# Nanobody designs against a Bacilli hydrogenase maturation protease

The target was a hydrogenase maturation protease from Bacilli, possibly a single domain of the full protein.

Target sequence: MKCQITETGYLQIPSEIAQRYFATGAVIAILDEHDLLIMPVNYVGAGGLILKYRNAKGDRSVLVSELLPDDVDYGPRTVEWDENALALRIPLYVK

Starting nanobody: QVQLQESGGGLVQAGGSLRLSCTVSGRIFDNSLVGWFRQAAGKGREFVAAMILPGGITYHTDSVKGRFTISKDSAKNTMYLQMNSLKPEDTAVYYCAHTARPTSIREVSSYDNWGQGTQVTVSS

This is the structural model for those sequences.
Amino acid sequence: MKCQITETGYLQIPSEIAQRYFATGAVIAILDEHDLLIMPVNYVGAGGLILKYRNAKGDRSVLVSELLPDDVDYGPRTVEWDENALALRIPLYVK
Amino acid sequence: QVQLQESGGGLVQAGGSLRLSCTVSGRIFDNSLVGWFRQAAGKGREFVAAMILPGGITYHTDSVKGRFTISKDSAKNTMYLQMNSLKPEDTAVYYCAHTARPTSIREVSSYDNWGQGTQVTVSS
């Protein structure tokens, strides 16, 4: 599975991932060491975010720039669903 | 405003067990992070365990996995750290912490509210 980190600090989530894991659109975005976790939640609270639609295909995005360390580059990320964290896990440092 | 008070620290023999409590006064909002940190003499405050609320997904530092368990009792507004198989290197002041705006699970700077700490001393 692949996502994108844009140069403007957005995480882009393709529609197939968004439909499978993020039906409500409400998430917590949080760092776990060098990984970004996106956790689906039932409703947004004070600490949550709403995924925005990018297009009619259902591609989604969320601003994560405030979470990203300064040395994280933009570009594609190979992501996985972490069954223990119940979250999409995005490695921030590739290579 | 969240106010935190730790209790349950003390002196224990290596191999023993201890349960720390963190009583929370005030409102804890959903999508928040509660955790335990510890500070050994002459060292910085280090991550021990955390829980995302209300779902209860937990995180532990590697050195305590299988020995320590974070849990909660929502009816008593209390968080716990069950510490088993204690070692002398677990000796520290243990702090309960909370944030309503979680950014990083394991970083001290992510947590806005702190208890005053409870001493745990593990003798060999």

The site on the target comprised strand residues Ile28 to Asp32, Leu37, Met39, Pro40 and Leu86, the helical Leu67, and loops bearing Glu33, Val41, Tyr43, Ala46 to Gly48, Asn84 and Ala85. It was largely nonpolar, with an acidic patch at Asp32 and Glu33.

All structures and binding effects described here were computed, not measured. Every edit was to the nanobody, and each design was compared with the working design, the best up to that point. Numbering runs sequentially along each chain and follows no antibody scheme.

## Design 1

The edits, both in CDR3, were serine in place of Ala100 and leucine in place of Ile105. Ala100 had grazed target Ala46 and Gly47. Ile105 had rested on target Ile30 and Asp32, sharing a backbone hydrogen bond with target Leu31.

Predicted affinity was much lower. Leu105 kept those contacts and Ser100 still grazed target Gly47, so the contacts did not explain the loss.

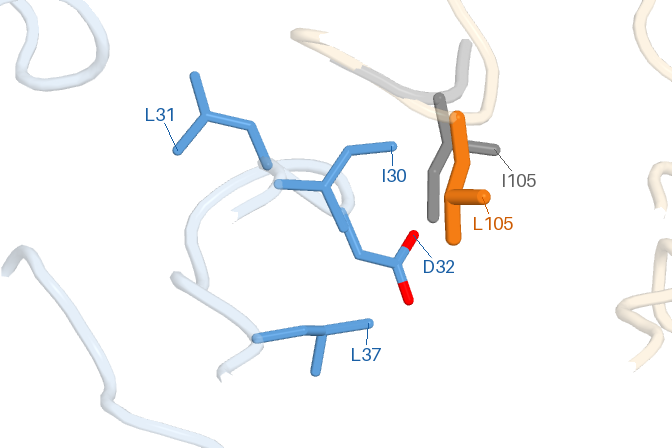
Leucine in place of Ile105 near target Ile30, Leu31 and Asp32, with the old side chain gray, the new one orange and target residues blue. Only one of the repeated predictions is pictured each time, with dashes for its possible hydrogen bonds; the text goes by what most predictions agree on, which may be fewer bonds.

## Design 2

CDR2 received valine in place of both Ile52, which had lain against target Met39, and Gly55, which had no lasting contact.

The modelled interface improved, and this became the working design. Val52 retained target Met39 and Val55 brushed it, while the binder's Tyr59 gained target Asp32 and its Ile105 gained target Leu31. Compact nonpolar groups may have let the loop settle better, though neither edit was tested alone.

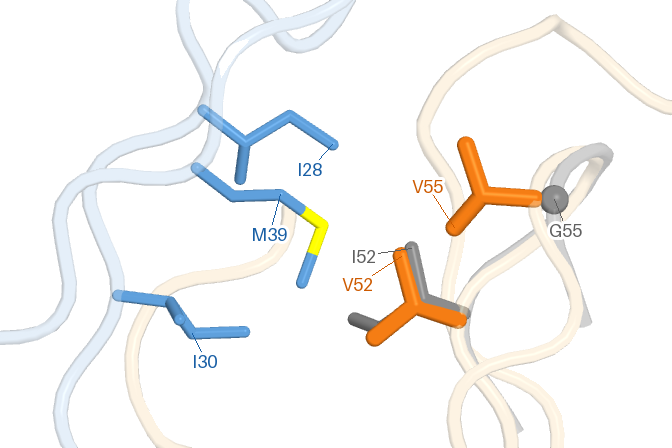
Valine in place of Ile52 and Gly55, near target Ile28, Ile30 and Met39.

## Design 3

This design had tryptophan in place of Asn31 and arginine in place of Pro102. Asn31, in CDR1, had touched target Ile28 and Gly47 and hydrogen-bonded to the backbone of target Tyr43 and Val44. Pro102 had covered target Ile30.

A large predicted loss followed. Trp31 kept only target Ile28, and Arg102 found no stable partner. Lost hydrogen bonds and lost nonpolar cover probably both mattered.

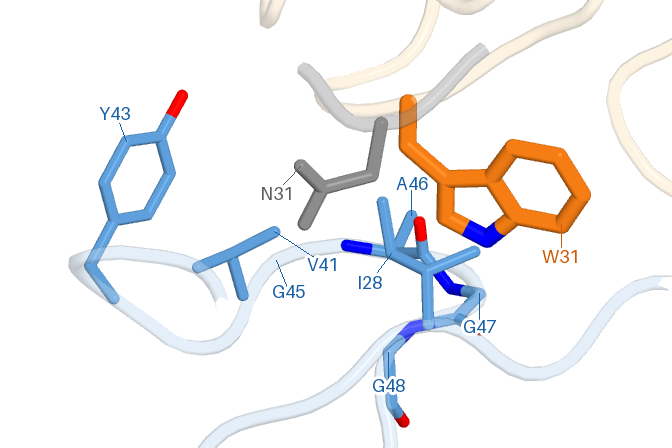
Tryptophan in place of Asn31, near target Ile28, Tyr43 and Gly47.

## Design 4

The edits were tyrosine in place of Ile57, which had touched target Met39, Ala85 and Leu86, and threonine in place of Ile105, which had spanned target Ile30 to Asp32.

The modelled interface deteriorated sharply. Tyr57 lay against target Asn84 and Ala85, perhaps too bulky for the old spot. Thr105 kept the backbone bond and hydrogen-bonded to target Asp32, but gave up its packing, plausibly a poor trade.

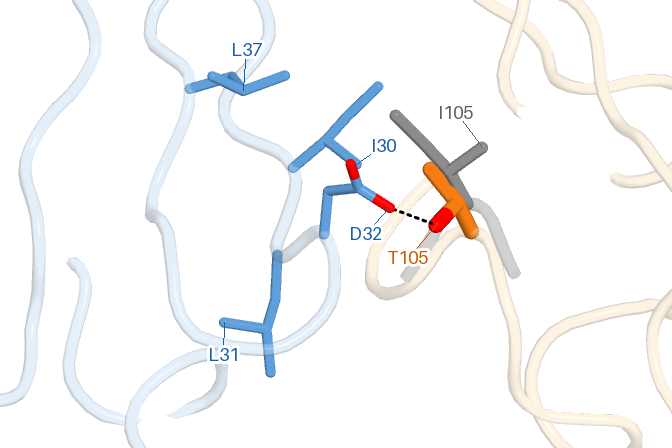
Threonine in place of Ile105, near target Ile30, Leu31 and Asp32.

## Design 5

Here arginine stood in place of Ile57, histidine in place of Ala100, leucine in place of Thr103 and tryptophan in place of Ile105. On the target, Ile57 had touched Met39, Ala85 and Leu86, Ala100 had skimmed Gly47, and Ile105 had covered Ile30 to Asp32. Thr103 had met target Leu67 and bonded backbone to backbone with target Leu31.

Predicted affinity fell steeply, and the complex could not be modelled reliably. Every edit added bulk, so crowding was a possible cause.

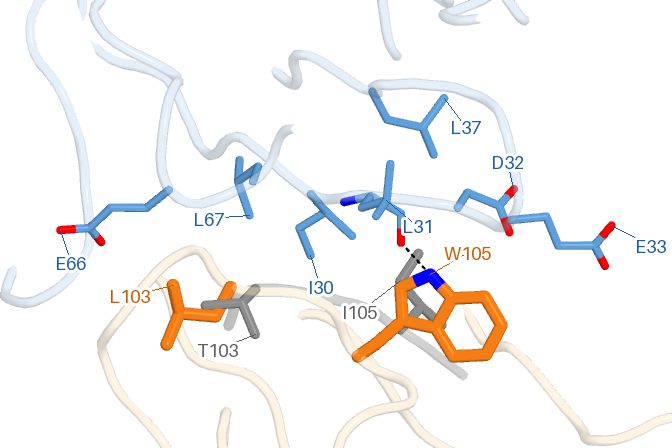
Tryptophan in place of Ile105 and leucine in place of Thr103, near target Ile30, Leu31 and Leu67.

## Design 6

The edits were glycine in place of Thr103, beside target Leu67, and leucine in place of Ile105, over target Ile30 to Asp32.

Predicted affinity was essentially unchanged, and the working design stayed. Gly103 lost target Leu67, but both positions kept their backbone bonds to target Leu31. The side chain at 103 therefore seemed dispensable, and Leu105 was not always costly.

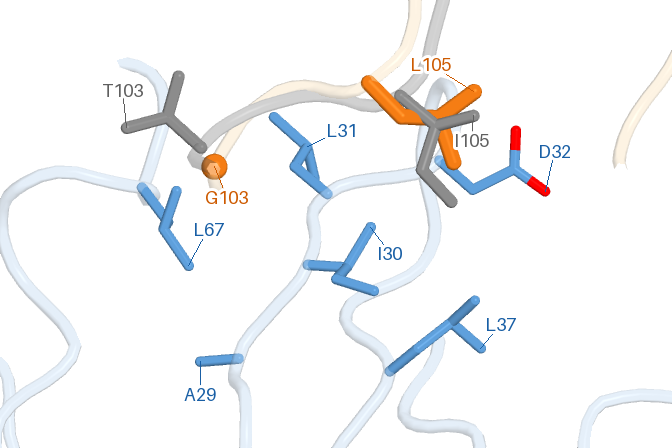
Leucine in place of Ile105 and glycine in place of Thr103, near target Ile30, Leu31 and Leu67.

## Design 7

This design carried leucine in place of both Phe29 and Ile57, valine in place of Thr103 and arginine in place of Ile105. Phe29 had touched target Ala46; Ile57, target Met39, Ala85 and Leu86; Thr103, target Leu31 and Leu67; and Ile105, target Ile30 to Asp32.

The predicted loss was large, with no dependable binding arrangement. A charge over target Ile30 may have been unfavorable, but the edits could not be separated.

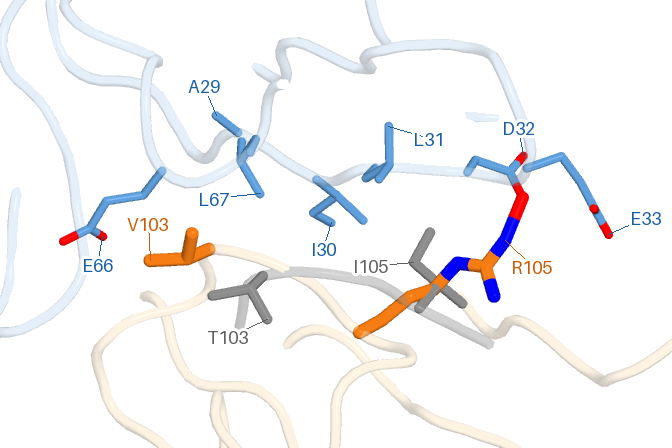
Arginine in place of Ile105 and valine in place of Thr103, near target Ile30, Asp32 and Leu67.

## Design 8

The edits were isoleucine in place of Asn31, which had hydrogen-bonded to the target's loop backbone, and histidine in place of Arg106, which had formed salt bridges with target Asp32 and Glu33.

Predicted affinity was lower. Ile31 still touched target Ile28 and Gly47, but its side chain could not hydrogen-bond. His106 stayed against the acidic patch and hydrogen-bonded to target Asp32, probably a weak substitute for a full positive charge.

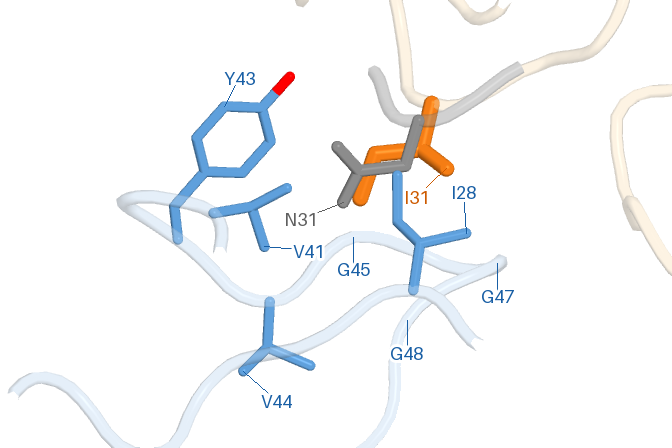
Isoleucine in place of Asn31, near target Ile28, Tyr43, Val44 and Gly47.

## Design 9

Phenylalanine went in place of Val52, next to target Met39, and leucine in place of Ile105, along target Ile30 to Asp32.

The modelled interface deteriorated greatly. Phe52 additionally reached target Ile28 and Val41, but the binder's Asn31, Leu33 and Ile57 lost contacts, and Leu105 no longer packed against target Leu31. Since design 6 had tolerated Leu105, displacement by the aromatic ring seemed the likelier cause.

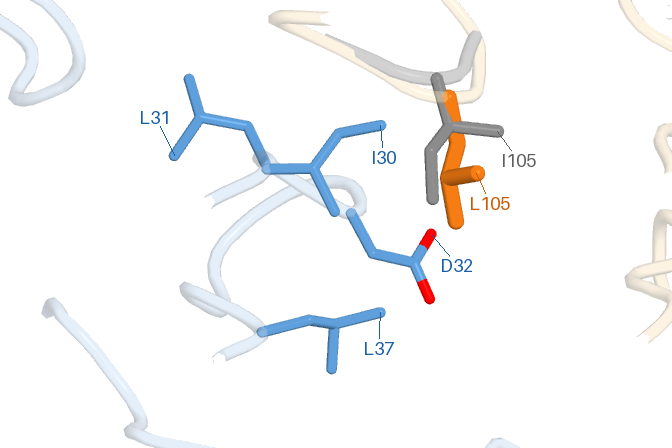
Leucine in place of Ile105, near target Ile30, Leu31 and Asp32.

## Design 10

The edits were leucine in place of Val52, threonine in place of Val55, valine in place of Ile57 and alanine in place of Ser110. The CDR2 residues had all bordered target Met39, with Ile57 also on target Ala85 and Leu86. Ser110 had no steady partner.

The result was a predicted loss. Leu52 added target Ile28, Thr55 leaned on target Met39, Val57 left it, and Ala110 stayed free. The binder's Asn31 switched hydrogen-bond partners, hinting that the larger residue at 52 had shifted the fit.

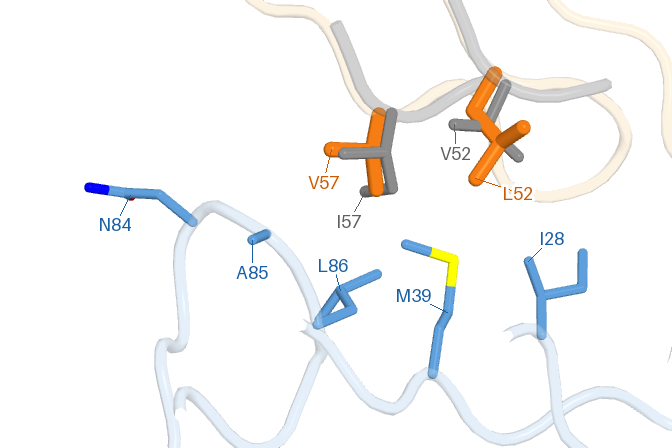
Valine in place of Ile57 and leucine in place of Val52, near target Ile28, Met39, Ala85 and Leu86.

## Design 11

The only edit was threonine in place of Ile57, which had contacted target Met39, Ala85 and Leu86.

Predicted affinity was higher, making this the working design. Thr57 kept target Ala85 and Leu86, and the binder's Val55 also reached target Leu86, although its Asn31 lost the bond to target Tyr43. A smaller, partly polar side chain may have suited this edge of the site.

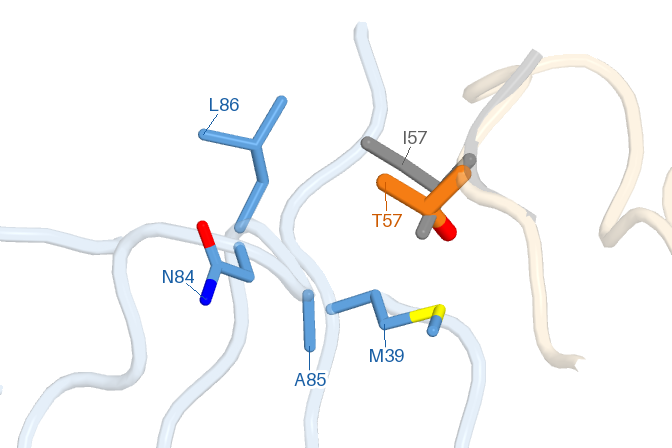
Threonine in place of Ile57, near target Met39, Ala85 and Leu86.

## Design 12

This design had isoleucine in place of Thr103, which had touched target Leu67 and bonded to the backbone of target Leu31.

The modelled interface held steady, and the edit was not kept. Ile103 made the same contacts, consistent with a position that relied mainly on its backbone.

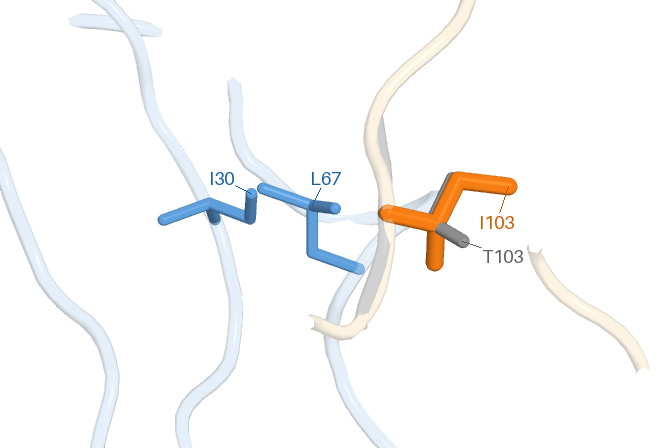
Isoleucine in place of Thr103, near target Ile30 and Leu67.

## Design 13

The edits were isoleucine in place of Val52, against target Met39, and serine in place of Thr103, against target Leu31 and Leu67.

The modelled interface deteriorated. Ile52 added target Ile30, but the binder's Val55 lost target Leu86, and Ser103 kept only its backbone bond. Because even glycine had been tolerated at 103, extra bulk at 52 was the stronger suspect.

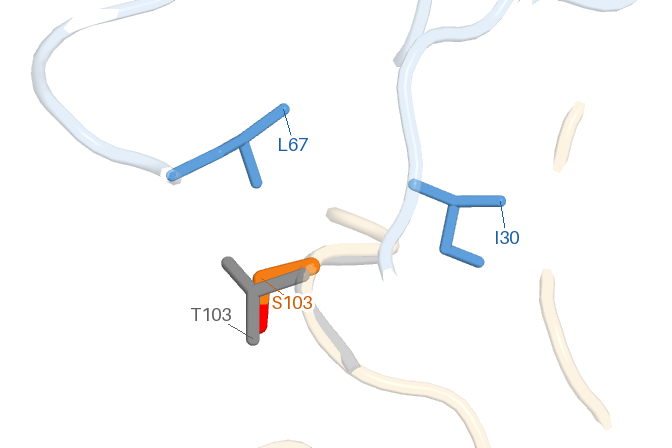
Serine in place of Thr103, near target Ile30 and Leu67.

## Design 14

Isoleucine stood in place of Val52, proline in place of Leu53, arginine in place of Tyr59 and valine in place of Ala100. On the target, Val52 had touched Met39, Tyr59 had lain on Asp32 and Leu37, Leu53 had grazed Ile28, and Ala100 had skimmed Ala46 and Gly47.

Predicted affinity dropped. Pro53 and Val100 drew closer to their partners, and Arg59 formed a salt bridge with target Asp32. However, Arg59 left target Leu37, Ile52 made only glancing contacts, and the binder's Thr57 lost target Leu86. The lost nonpolar packing may have outweighed the additions.

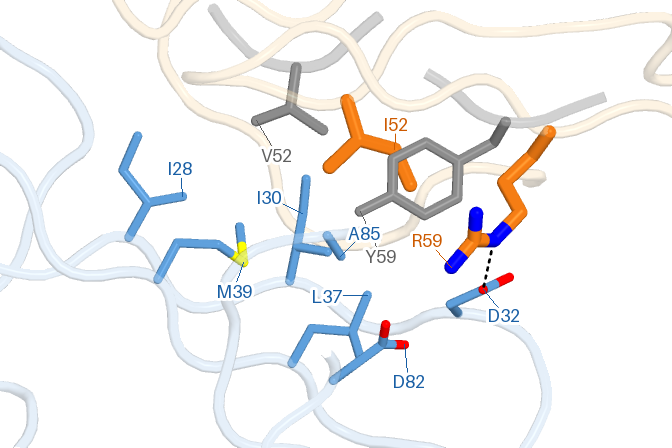
Arginine in place of Tyr59 and isoleucine in place of Val52, near target Asp32, Leu37 and Met39.

## Design 15

The edits were leucine in place of Ala100, lightly touching target Ala46 and Gly47, and asparagine in place of Arg106, paired with target Asp32 and Glu33.

A large predicted loss resulted, and the binder's placement was uncertain. Removing the charge probably hurt, and leucine may also have crowded the target loop.

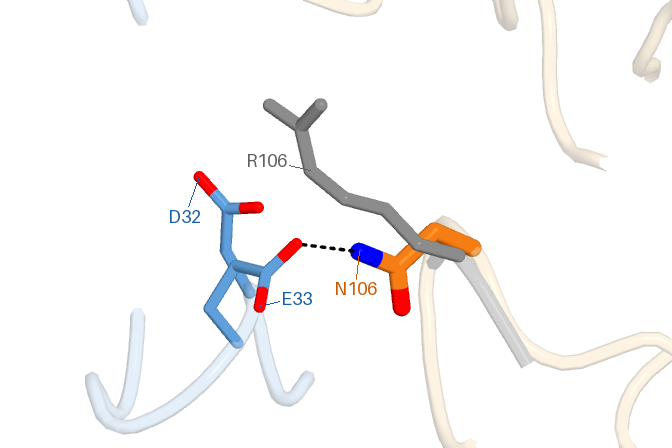
Asparagine in place of Arg106, near target Asp32 and Glu33.

## Design 16

This design had isoleucine in place of Leu53, valine in place of Thr57, glutamate in place of Tyr59 and tryptophan in place of Arg106. Leu53 had grazed target Ile28; Thr57 had touched target Ala85 and Leu86; Tyr59, target Asp32 and Leu37; and Arg106, the acidic patch.

Predicted affinity was far lower, and no trustworthy complex emerged. Adding a negative charge near target Asp32 while removing a positive one was plausibly repulsive.

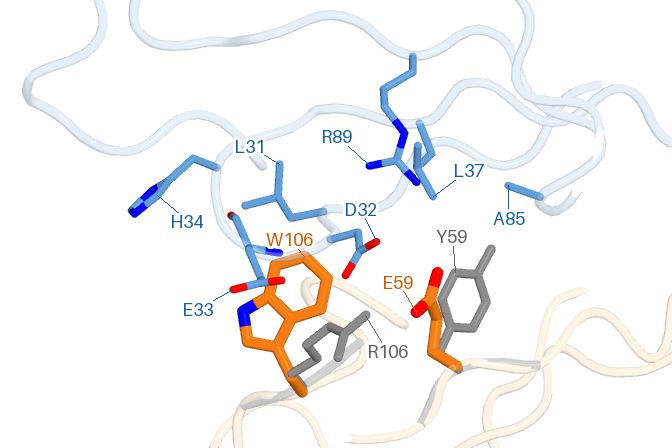
Tryptophan in place of Arg106 and glutamate in place of Tyr59, overlaid on the earlier design's pose near target Asp32, Glu33 and Leu37.

## Design 17

The edits were isoleucine in place of both Pro54 and Thr103, serine in place of Ala100 and histidine in place of Ser104. Thr103 had engaged target Leu31 and Leu67. The others had made only light contact: Pro54 with target Ile28, Ala100 with target Ala46 and Gly47, and Ser104 with target Ile30 and Leu31.

There was a predicted gain, and this became the working design. Ile54 nestled against target Ile28 and Val41. His104 lay along target Leu31 to Glu33 and hydrogen-bonded to the latter's backbone. Ser100 had no steady contact, and Ile103 had been neutral alone, so positions 54 and 104 were the likeliest contributors.

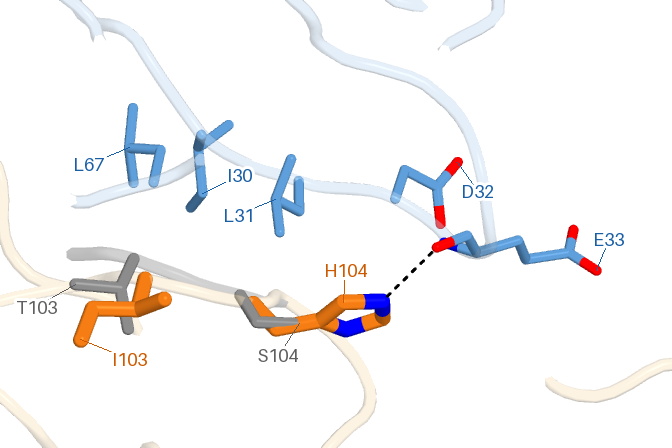
Isoleucine in place of Thr103 and histidine in place of Ser104, near target Leu31, Glu33 and Leu67.

## Design 18

Here isoleucine went in place of Phe29, aspartate in place of Thr57, valine in place of Ile103 and arginine in place of His104. Phe29 had touched target Ala46; Thr57, target Ala85 and Leu86; Ile103, target Leu31 and Leu67; and His104, target Leu31 to Glu33.

The modelled interface deteriorated severely, leaving the binding geometry unresolved. A charge beside target Leu86 or the loss of either ring could have been responsible.

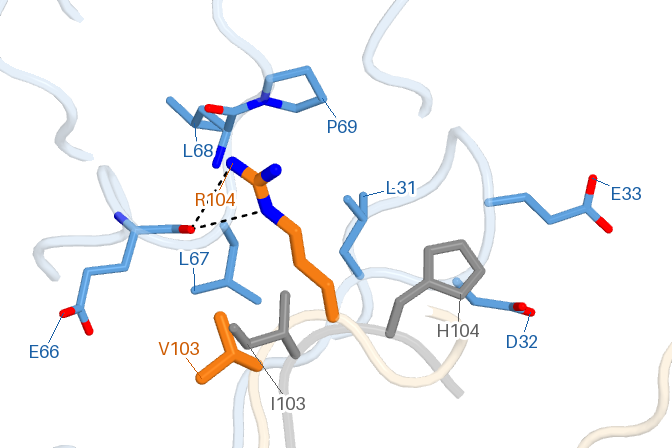
Arginine in place of His104 and valine in place of Ile103, near target Leu31, Glu33 and Leu67.

## The resulting nanobody

Design 17 was the best overall, with a confidently modelled interface and much higher predicted affinity than the start. It carried Val52, Ile54, Val55, Thr57, Ser100, Ile103 and His104.

Final sequence: QVQLQESGGGLVQAGGSLRLSCTVSGRIFDNSLVGWFRQAAGKGREFVAAMVLIVGTTYHTDSVKGRFTISKDSAKNTMYLQMNSLKPEDTAVYYCAHTSRPIHIREVSSYDNWGQGTQVTVSS

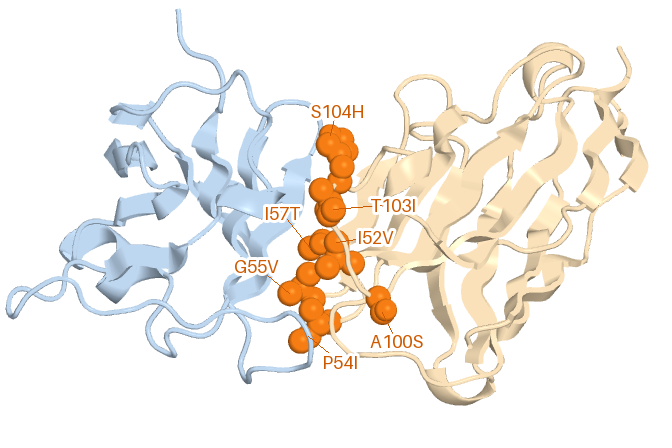
The final complex, with the target pale blue, the binder pale orange and side chains that differ from the start as orange spheres.

## What this target wants from a binder

The predictions favored a CDR3 running along the target's strand, with positions 103 and 105 bonded backbone to backbone with target Leu31. Pro102 and an aliphatic residue at 105 covered target Ile30, while His104 and the positive Arg106 met the acidic patch. Position 103 accepted glycine, threonine or isoleucine.

In CDR2, the models favored compact valine at 52 against target Met39, nonpolar isoleucine at 54 against target Ile28 and Val41, threonine at 57 beside target Ala85 and Leu86, and aromatic Tyr59 over target Leu37. In CDR1, they retained Phe29 on target Ala46, Asp30 hydrogen-bonded to target Tyr43, and the small, polar Asn31 bonded to the target's loop backbone.

The predictions argued against enlarging position 52, placing bulk or charge at 57 or 105, making 31 hydrophobic, and removing the charge at 106. Most of these warnings came from combined edits and remained inferences. Added contacts alone did not ensure a predicted gain, particularly when neighboring residues lost theirs.